Biochemist: A phenylalanine on one of the target's helices sits in the middle of this site, with arginines nearby. The target is a BLUF domain-containing protein from Erythrobacter, possibly just one domain of it, and the binder is an 84-residue minibinder.

Target: MAFTNPVMLQVIYSSKAASQIGPGDVFRIIQQSARNNGKAGLTGFLIYQNGRFFQVLEGEKPPIDDVMRRVERDPRHSAITIISRREIDERAFPAWRMKRLCTQEVPGPLREIAPELEMAPPPIRSAATRFLAALQD

Starting binder: MIILYEFLESLNEKELFEFMKAMIEYIKEAIDSGDEEAIEDVLEFAKSQGIKIKLEGNKFKSIEFSSEHLQKYADKFKELIKKQ

Here is the predicted structure of the unmutated complex.
């Protein structure tokens, strides 16, 4: 029997934009993701860089599962990788109804790219730092 | 916010137009559906990207840019909002 009590989860995942999308599609993906996730009561943030997405989602399990299912069906995404999925006691970003960070430049240190994340919990800072530092195709 | 300006600053004219067109179309769709939360959210996002869009009722009133790069193509973007 699945638990019906709210379970607060935090999911970190990355994905690649499909090869055919352009900047207009990037806007649509980012905006639609942020709107849908915010309406579902999720908090967190999304980074787009060099054709790759990185997202942190926080909230109850059913909305998170719905979002992940929708992302898996979206042809504008590929290569979805779950970096982390864990229960949390409290949200790390309760005021961020899906903050959006966009960059196309070569990766740099997190404090220059997203200074707002300097105070994030170490696991999130580490995952974001590795994502931003990665050399990709 | 340094990160946000670098994205739009890296786009050429065609890419900027595609990005702006998508944003303006999204705003129009949100207006037409009466989704006030979507309107507020996207206007705040645009502002974080150096794009200040003002609405008067259900119509675009103005669009302003915080960077010289975006300002270079301002007339094209103003034409986009007039078509809405």
């Amino acid at each position: 029997m699945a638990f019906t009590n709210p379970v607060m989860l935090q999911v970190i995942y990355s994905s690649k934009a499909a090869s055919q999308i352009g900047p207009g599609d990037v806007f649509r993906i980012i905006q639609q993701s942020a709107r849908n996730n915010g309406k579902a009561g999720l908090t967190g943030f999304l980074i787009y860089q060099n054709g790759r997405f990185f997202q942190v989602l926080e909230g109850e399990k059913p909305p998170i599962d719905d979002v992940m299912r929708r992302v898996e069906r979206d042809p504008r995404h590929s290569a979805i990788t779950i970096i982390s999925r864990r229960e949390i006691d409290e949200r790390a970003f309760p005021a961020w109804r899906m903050k959006r960070l966009c960059t196309q430049e070569v990766p740099g240190p997190l404090r220059e790219i997203a200074p707002e994340l300097e105070m994030a919990p170490p696991p999130i800072r580490s995952a974001a730092t590795r994502f931003l530092a990665a050399l990709q195709d | 916010m340094i990160i946000l300006y670098e994205f739009l600053e890296s786009l050429n004219e065609k890419e900027l137009f595609e990005f702006m067109k998508a944003m303006i179309e999204y705003i129009k769709e949100a207006i037409d559906s009466g989704d006030e939360e979507a309107i507020e959210d996207v206007l705040e996002f645009a502002k974080s990207q150096g794009i200040k869009i003002k609405l008067e009722g259900n119509k675009f009133k103005s669009i302003e840019f915080s960077s010289e790069h975006l300002q270079k193509y301002a007339d094209k973007f103003k034409e986009l909002i007039k078509k809405q």

How do they meet?

Structural biologist: That phenylalanine is target F27, surrounded by the binder's second and third helices. The binder's N-terminal segment and first helix lie against target strand residues, including Y48 and C102. Every structure here, and every gain, loss or tie, comes from computation rather than measurement.

Biochemist: With that binder as our template, what does E18S/F19H/D41N do?

Structural biologist: It ranks far lower, and no reliable complex emerges. Binder F19 normally covers target P23 and F27, while D41 hydrogen-bonds to target Q31 and pairs with R100. Losing hydrophobic cover and a charge together may be too much.

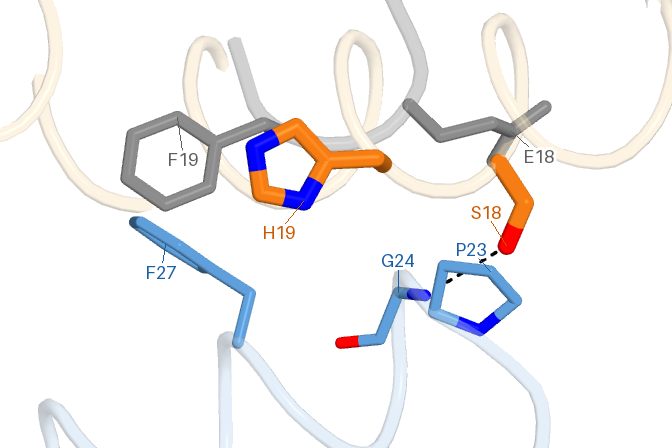
F19H and E18S near target P23, G24 and F27, with old side chains gray, new ones orange and target residues blue. Dashes in these pictures mark polar contacts in a single prediction; some don't hold up in repeat predictions, and the text doesn't count them.

Biochemist: And F7Y/F19R?

Structural biologist: Predicted affinity is much lower, again without a trustworthy pose. Binder F7 ordinarily rests on target Y48, C102 and T103. Tyrosine keeps that ring, so I suspect the arginine, a charge facing nonpolar target P23 and F27.

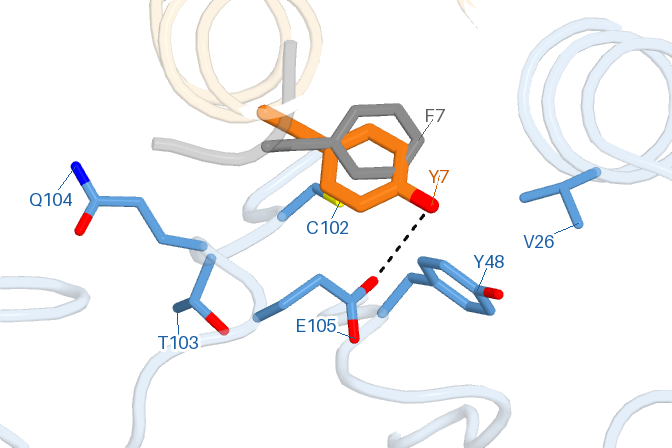
F7Y beside target Y48, C102 and T103.

Biochemist: What about I3L/F7Q/M23F?

Structural biologist: The modelled interface deteriorates. The binder shifts, and its residue 3 leaves target C102, T103, I113 and A114 for I30. Q7 only grazes target T103, though F23 still meets target F27. A weakened hold on the strands may explain the movement.

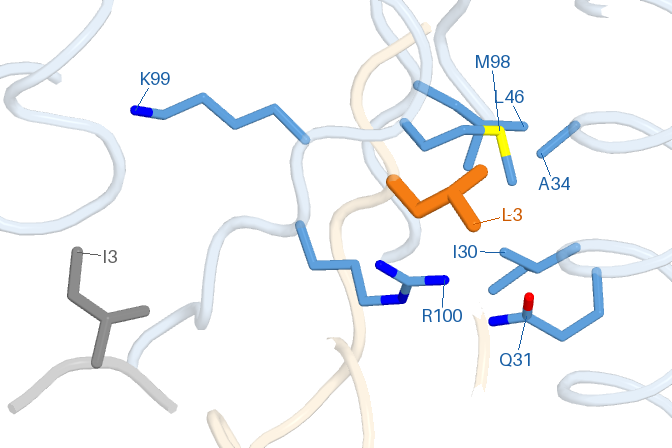
I3L near target I30, M98 and R100, with the old binder laid onto the new pose.

Biochemist: How does E6K/E15Q/E18D fare?

Structural biologist: It is predicted to be helpful, and becomes the template. In the second helix, E18 only brushed target G24, whereas the shorter D18 hydrogen-bonds to its backbone. Q15 stays against target P23, and residue 6 moves from target E105 to Q104. The new bond or the removal of an acid beside E105 could each contribute.

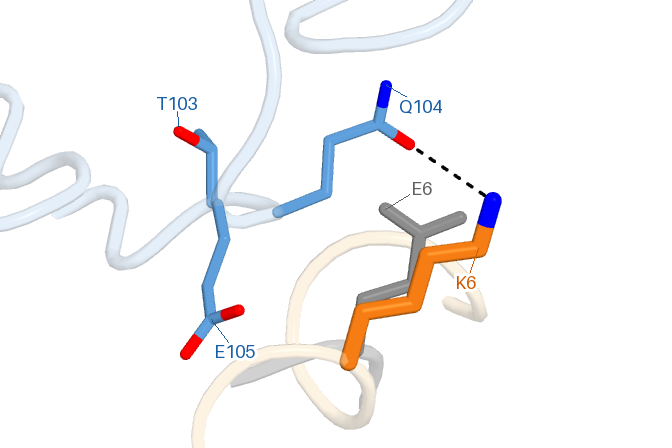
E6K beside target T103, Q104 and E105.

Biochemist: What happens with D41E/Q49F?

Structural biologist: This mutant ranks lower. Both mutations lie in the third helix. E41 forms salt bridges with target R35 and R100 but gives up the hydrogen bond to Q31, and F49 settles against target C102, which Q49 hardly reached. The contacts don't readily explain the drop.

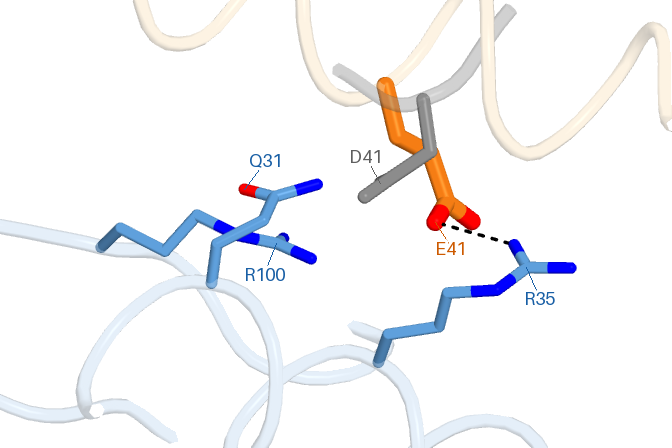
D41E among target Q31, R35 and R100.

Biochemist: And V42T/Q49F?

Structural biologist: That pair is predicted to be harmless, with no gain, so the template stays. Threonine is about valine's size, and swaps contact with target F27 and Q31 for a hydrogen bond to Q31, perhaps an even trade. Here F49 finds no lasting partner.

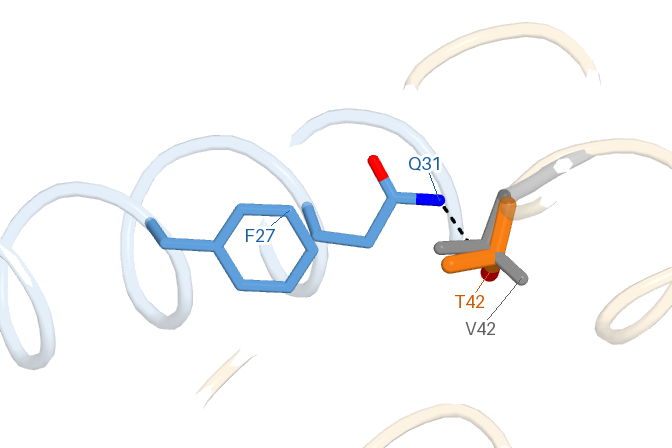
V42T beside target F27 and Q31.

Biochemist: What of F7Y/I24F/D41E?

Structural biologist: Predicted affinity is essentially unchanged. Y7 lies against target Y48 and C102 just as phenylalanine does, and binder position 24 stays out of the interface. E41 exchanges target Q31 and R100 for a salt bridge to R35. Tyrosine looks acceptable at 7, which strengthens the earlier suspicion of F19R.

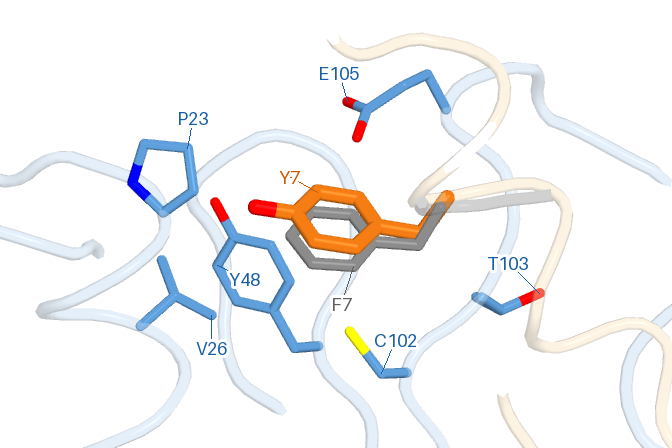
F7Y near target V26, Y48 and C102.

Biochemist: How about F7M/Y26L/V42T?

Structural biologist: The combination is predicted to be harmful. M7 keeps target Y48 but loses C102, and T42 again bonds to target Q31. L26 adds target R28 and Q32 to the tyrosine's F27 and Q31, yet binder A22 comes off F27. Flat rings may fit these surfaces better than aliphatic chains.

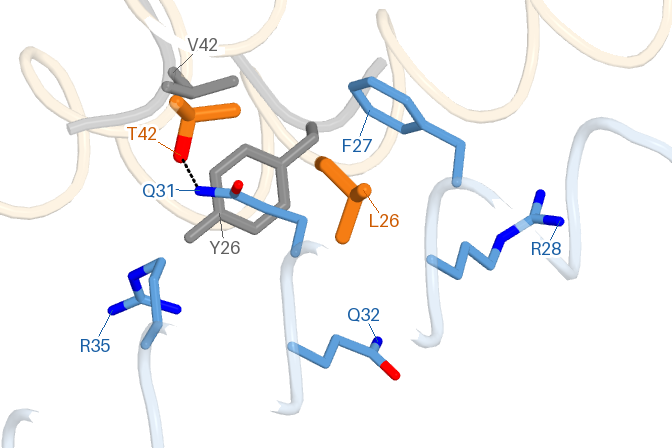
Y26L and V42T along target F27, R28, Q31 and Q32.

Biochemist: And Y26L/A30Y?

Structural biologist: It ranks below the template. L26 retains target F27 and Q31, and Y30 reaches target R35, which alanine did not. But the pose moves, separating binder A22 from target F27 and binder F45 from target R100. The added contact apparently fails to compensate.

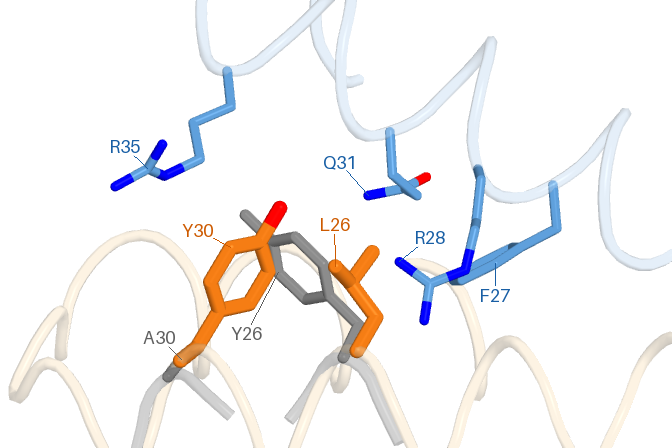
Y26L and A30Y facing target F27, Q31 and R35.

Biochemist: What does F19A/A22W/V42T give?

Structural biologist: The modelled interface deteriorates sharply, leaving no dependable arrangement. Binder A22 fits against target G24, F27 and R28, where tryptophan probably has no room, while alanine at 19 removes the ring over target P23 and F27. Either could be responsible.

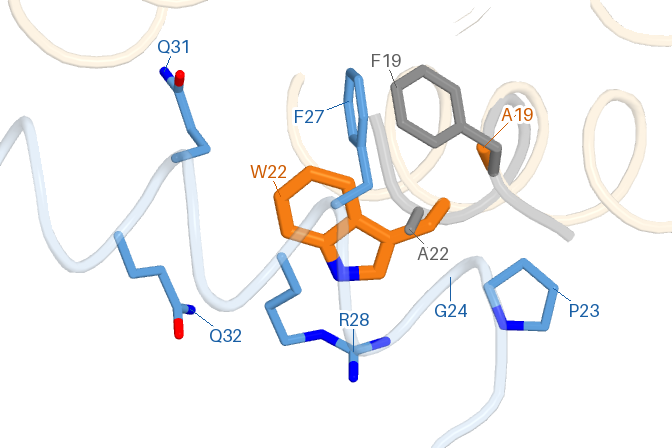
A22W and F19A near target P23, G24, F27 and R28.

Biochemist: And F7G/D18K/Q49L?

Structural biologist: Predicted affinity falls. Glycine has no side chain to offer target Y48 and C102, and K18 cannot accept the hydrogen bond from the target G24 backbone. L49 does meet target C102 in a shifted pose, but that seems a poor replacement.

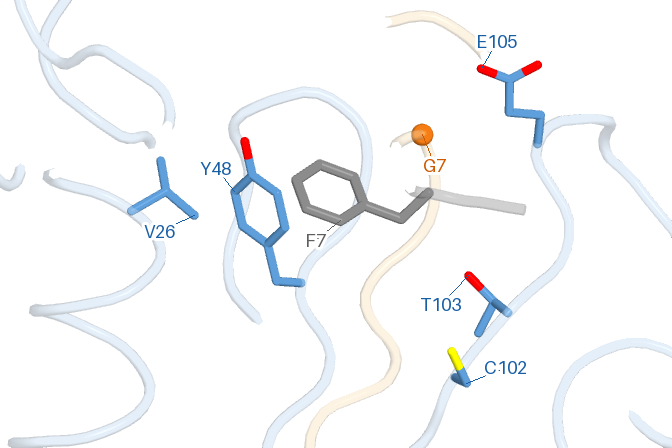
F7G near target Y48, C102 and T103.

Biochemist: What about F7D/F19Y/Y26R?

Structural biologist: This one also ranks lower. Y19 preserves the contacts with target P23 and F27, but D7 lets go of target Y48 and C102. R26 brings positive charge close to target R35, which plausibly repels it. The binder shifts, and its D35 loses the salt bridge to that arginine.

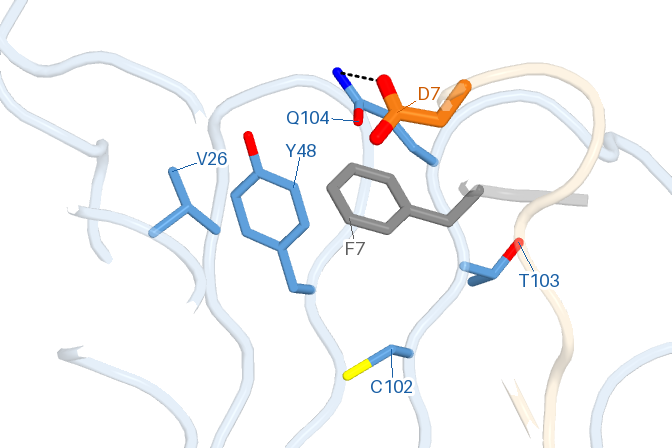
F7D near target V26, Y48 and C102.

Biochemist: How does V42R/F45I compare?

Structural biologist: It is predicted to be harmful. R42 abandons target F27 and Q31 and lands near the like-charged R35, while I45 keeps target F27 but not R100. The pose moves and binder D35 again loses its salt bridge, suggesting that this face resists positive charge.

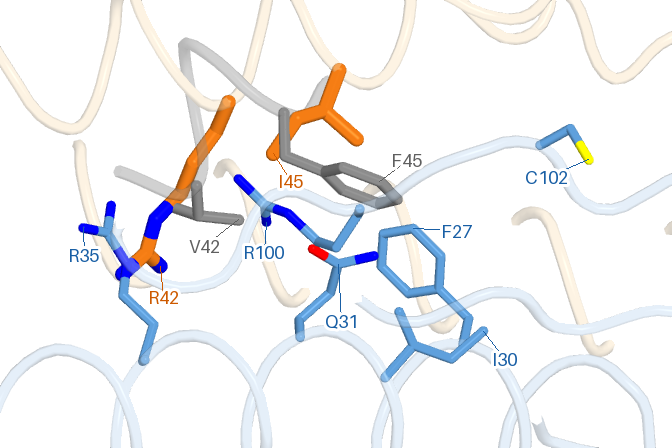
F45I and V42R near target F27, Q31, R35 and R100.

Biochemist: And F7Y/A22R/Q49V?

Structural biologist: Predicted affinity drops steeply, and the binder cannot be placed with confidence. Since Y7 is tolerated elsewhere and Q49 hardly touches the target, I suspect A22R. It puts a long, positive side chain into a tight spot beside target R28.

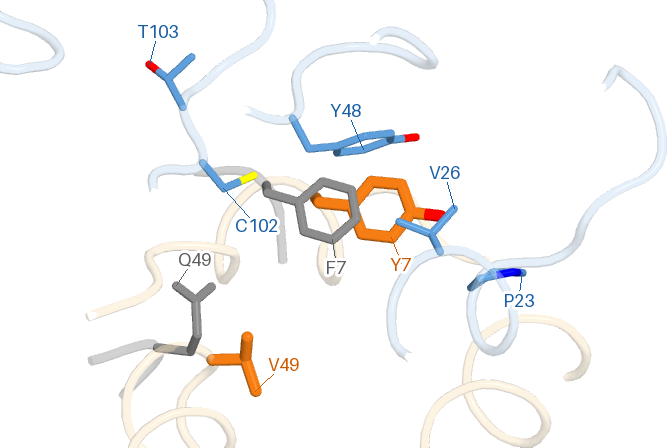
F7Y and Q49V near target Y48, C102 and T103.

Biochemist: What does K6F/D18E do?

Structural biologist: The modelled interface gets worse. In a shifted pose, F6 leaves the lysine's partner, target Q104, for Y48, which binder F7 loses, as though the rings compete. E18 only skims target G22 to G24, without the backbone hydrogen bond.

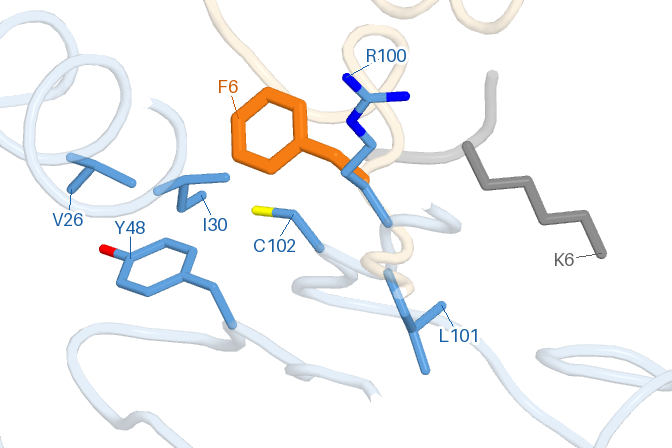
K6F near target V26, I30 and Y48, with the old binder laid onto the new pose.

Biochemist: And L4N/F19Y?

Structural biologist: Predicted affinity is higher, and this mutant becomes the template. In the N-terminal loop, L4 leaned on target L101 and C102, whereas N4 hydrogen-bonds to the C102 backbone. Y19 keeps target P23 and F27. Binder Y26, E29 and S33 now engage target R35, by packing, a salt bridge and a hydrogen bond respectively, while binder D41 and V42 release target Q31. The gain may come from these new polar contacts, but neither mutation can claim it alone.

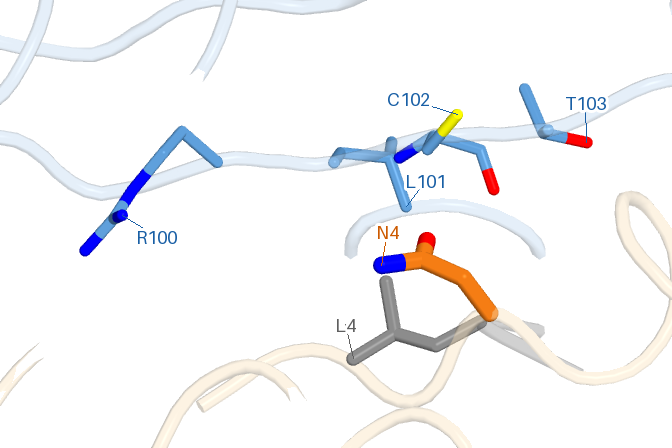
L4N beside target L101, C102 and T103.

Biochemist: What about Y26L/K28R?

Structural biologist: It ranks far lower. Binder residue 28 has no stable target contact before or after, which points toward Y26L. Leucine keeps target F27 and Q31 but trades R35 for R28, and binder E29 and S33 lose R35 too. Binder A22 leaves target F27, as in every mutant carrying L26.

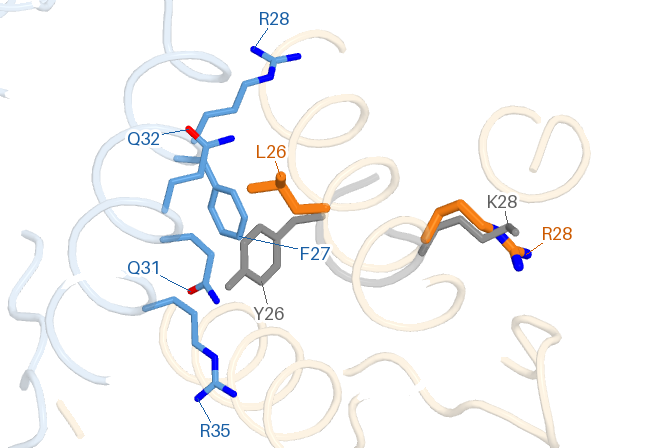
Y26L and K28R near target F27, R28, Q31 and R35.

Biochemist: And I2V/Q15V/E29M?

Structural biologist: The set is predicted to be very harmful. Uncharged M29 forfeits the salt bridge to target R35, and V2 gains only glancing contacts around target R100. V15 still touches target P23, but binder L11 loses it and D18 loses its bond to target G24. Weakening both ends of the second helix may explain the decline.

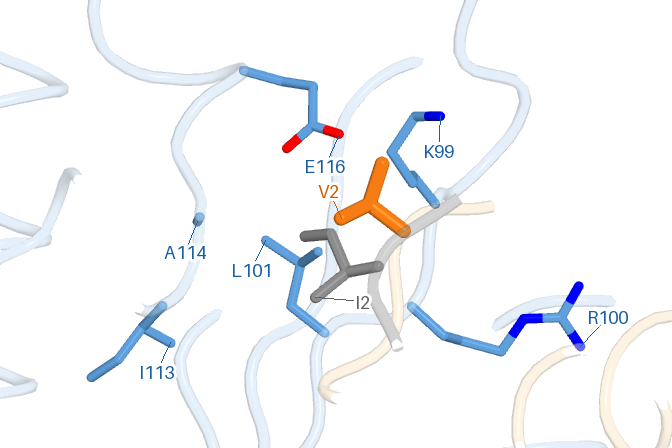
I2V near target K99, R100, L101 and E116.

Biochemist: How does A30P/S33D/V42A fare?

Structural biologist: The modelled interface deteriorates badly. P30 presses on target R35, but proline probably distorts the second helix. D33 loses serine's hydrogen bond to that arginine despite its favorable charge, and A42 no longer reaches target F27. The binder shifts, pulling its F7 off target Y48 and C102 and its D18 off target G24.

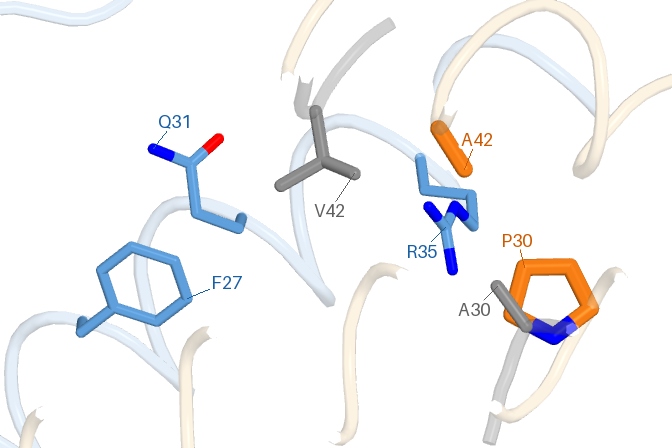
V42A and A30P near target F27, Q31 and R35.

Biochemist: Which design comes out best overall?

Structural biologist: The one carrying L4N/E6K/E15Q/E18D/F19Y. It ranks far above the start, with a confidently predicted interface.

Final binder: MIINYKFLESLNEKQLFDYMKAMIEYIKEAIDSGDEEAIEDVLEFAKSQGIKIKLEGNKFKSIEFSSEHLQKYADKFKELIKKQ

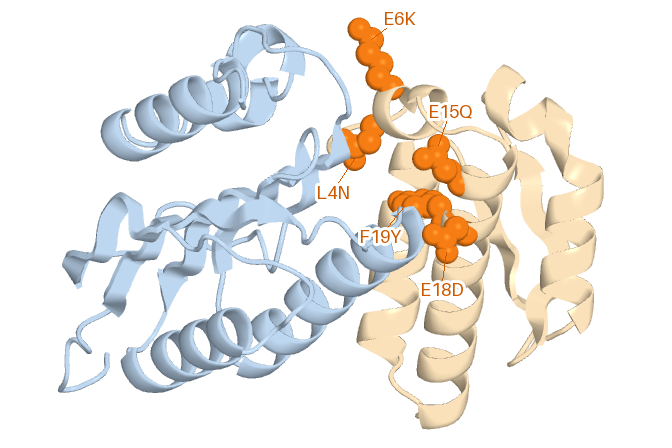
The final complex, with the target pale blue, the binder pale orange and side chains that differ from the start as orange spheres.

Biochemist: So what does this target want from a binder?

Structural biologist: The predictions favor enclosing target F27 with binder Y19, A22, M23, Y26, V42 and F45, keeping phenylalanine or tyrosine at 19, a small residue at 22 and tyrosine at 26. They also favor an aromatic residue at 7 against target Y48 and C102, and short polar side chains, N4 and D18, bonding to the target backbone at C102 and G24.

Around that core, the target's positive residues call for acids: binder E25 for target R28, E29 and D35 for target R35, and D41 for target R100, with binder S33 adding a hydrogen bond to R35. Mutants with bulk at 22, no ring at 7, 19 or 26, arginine facing target R35, or proline in the second helix all rank lower. Because mutations always come in groups, the recurring patterns are firmer guides than any single substitution.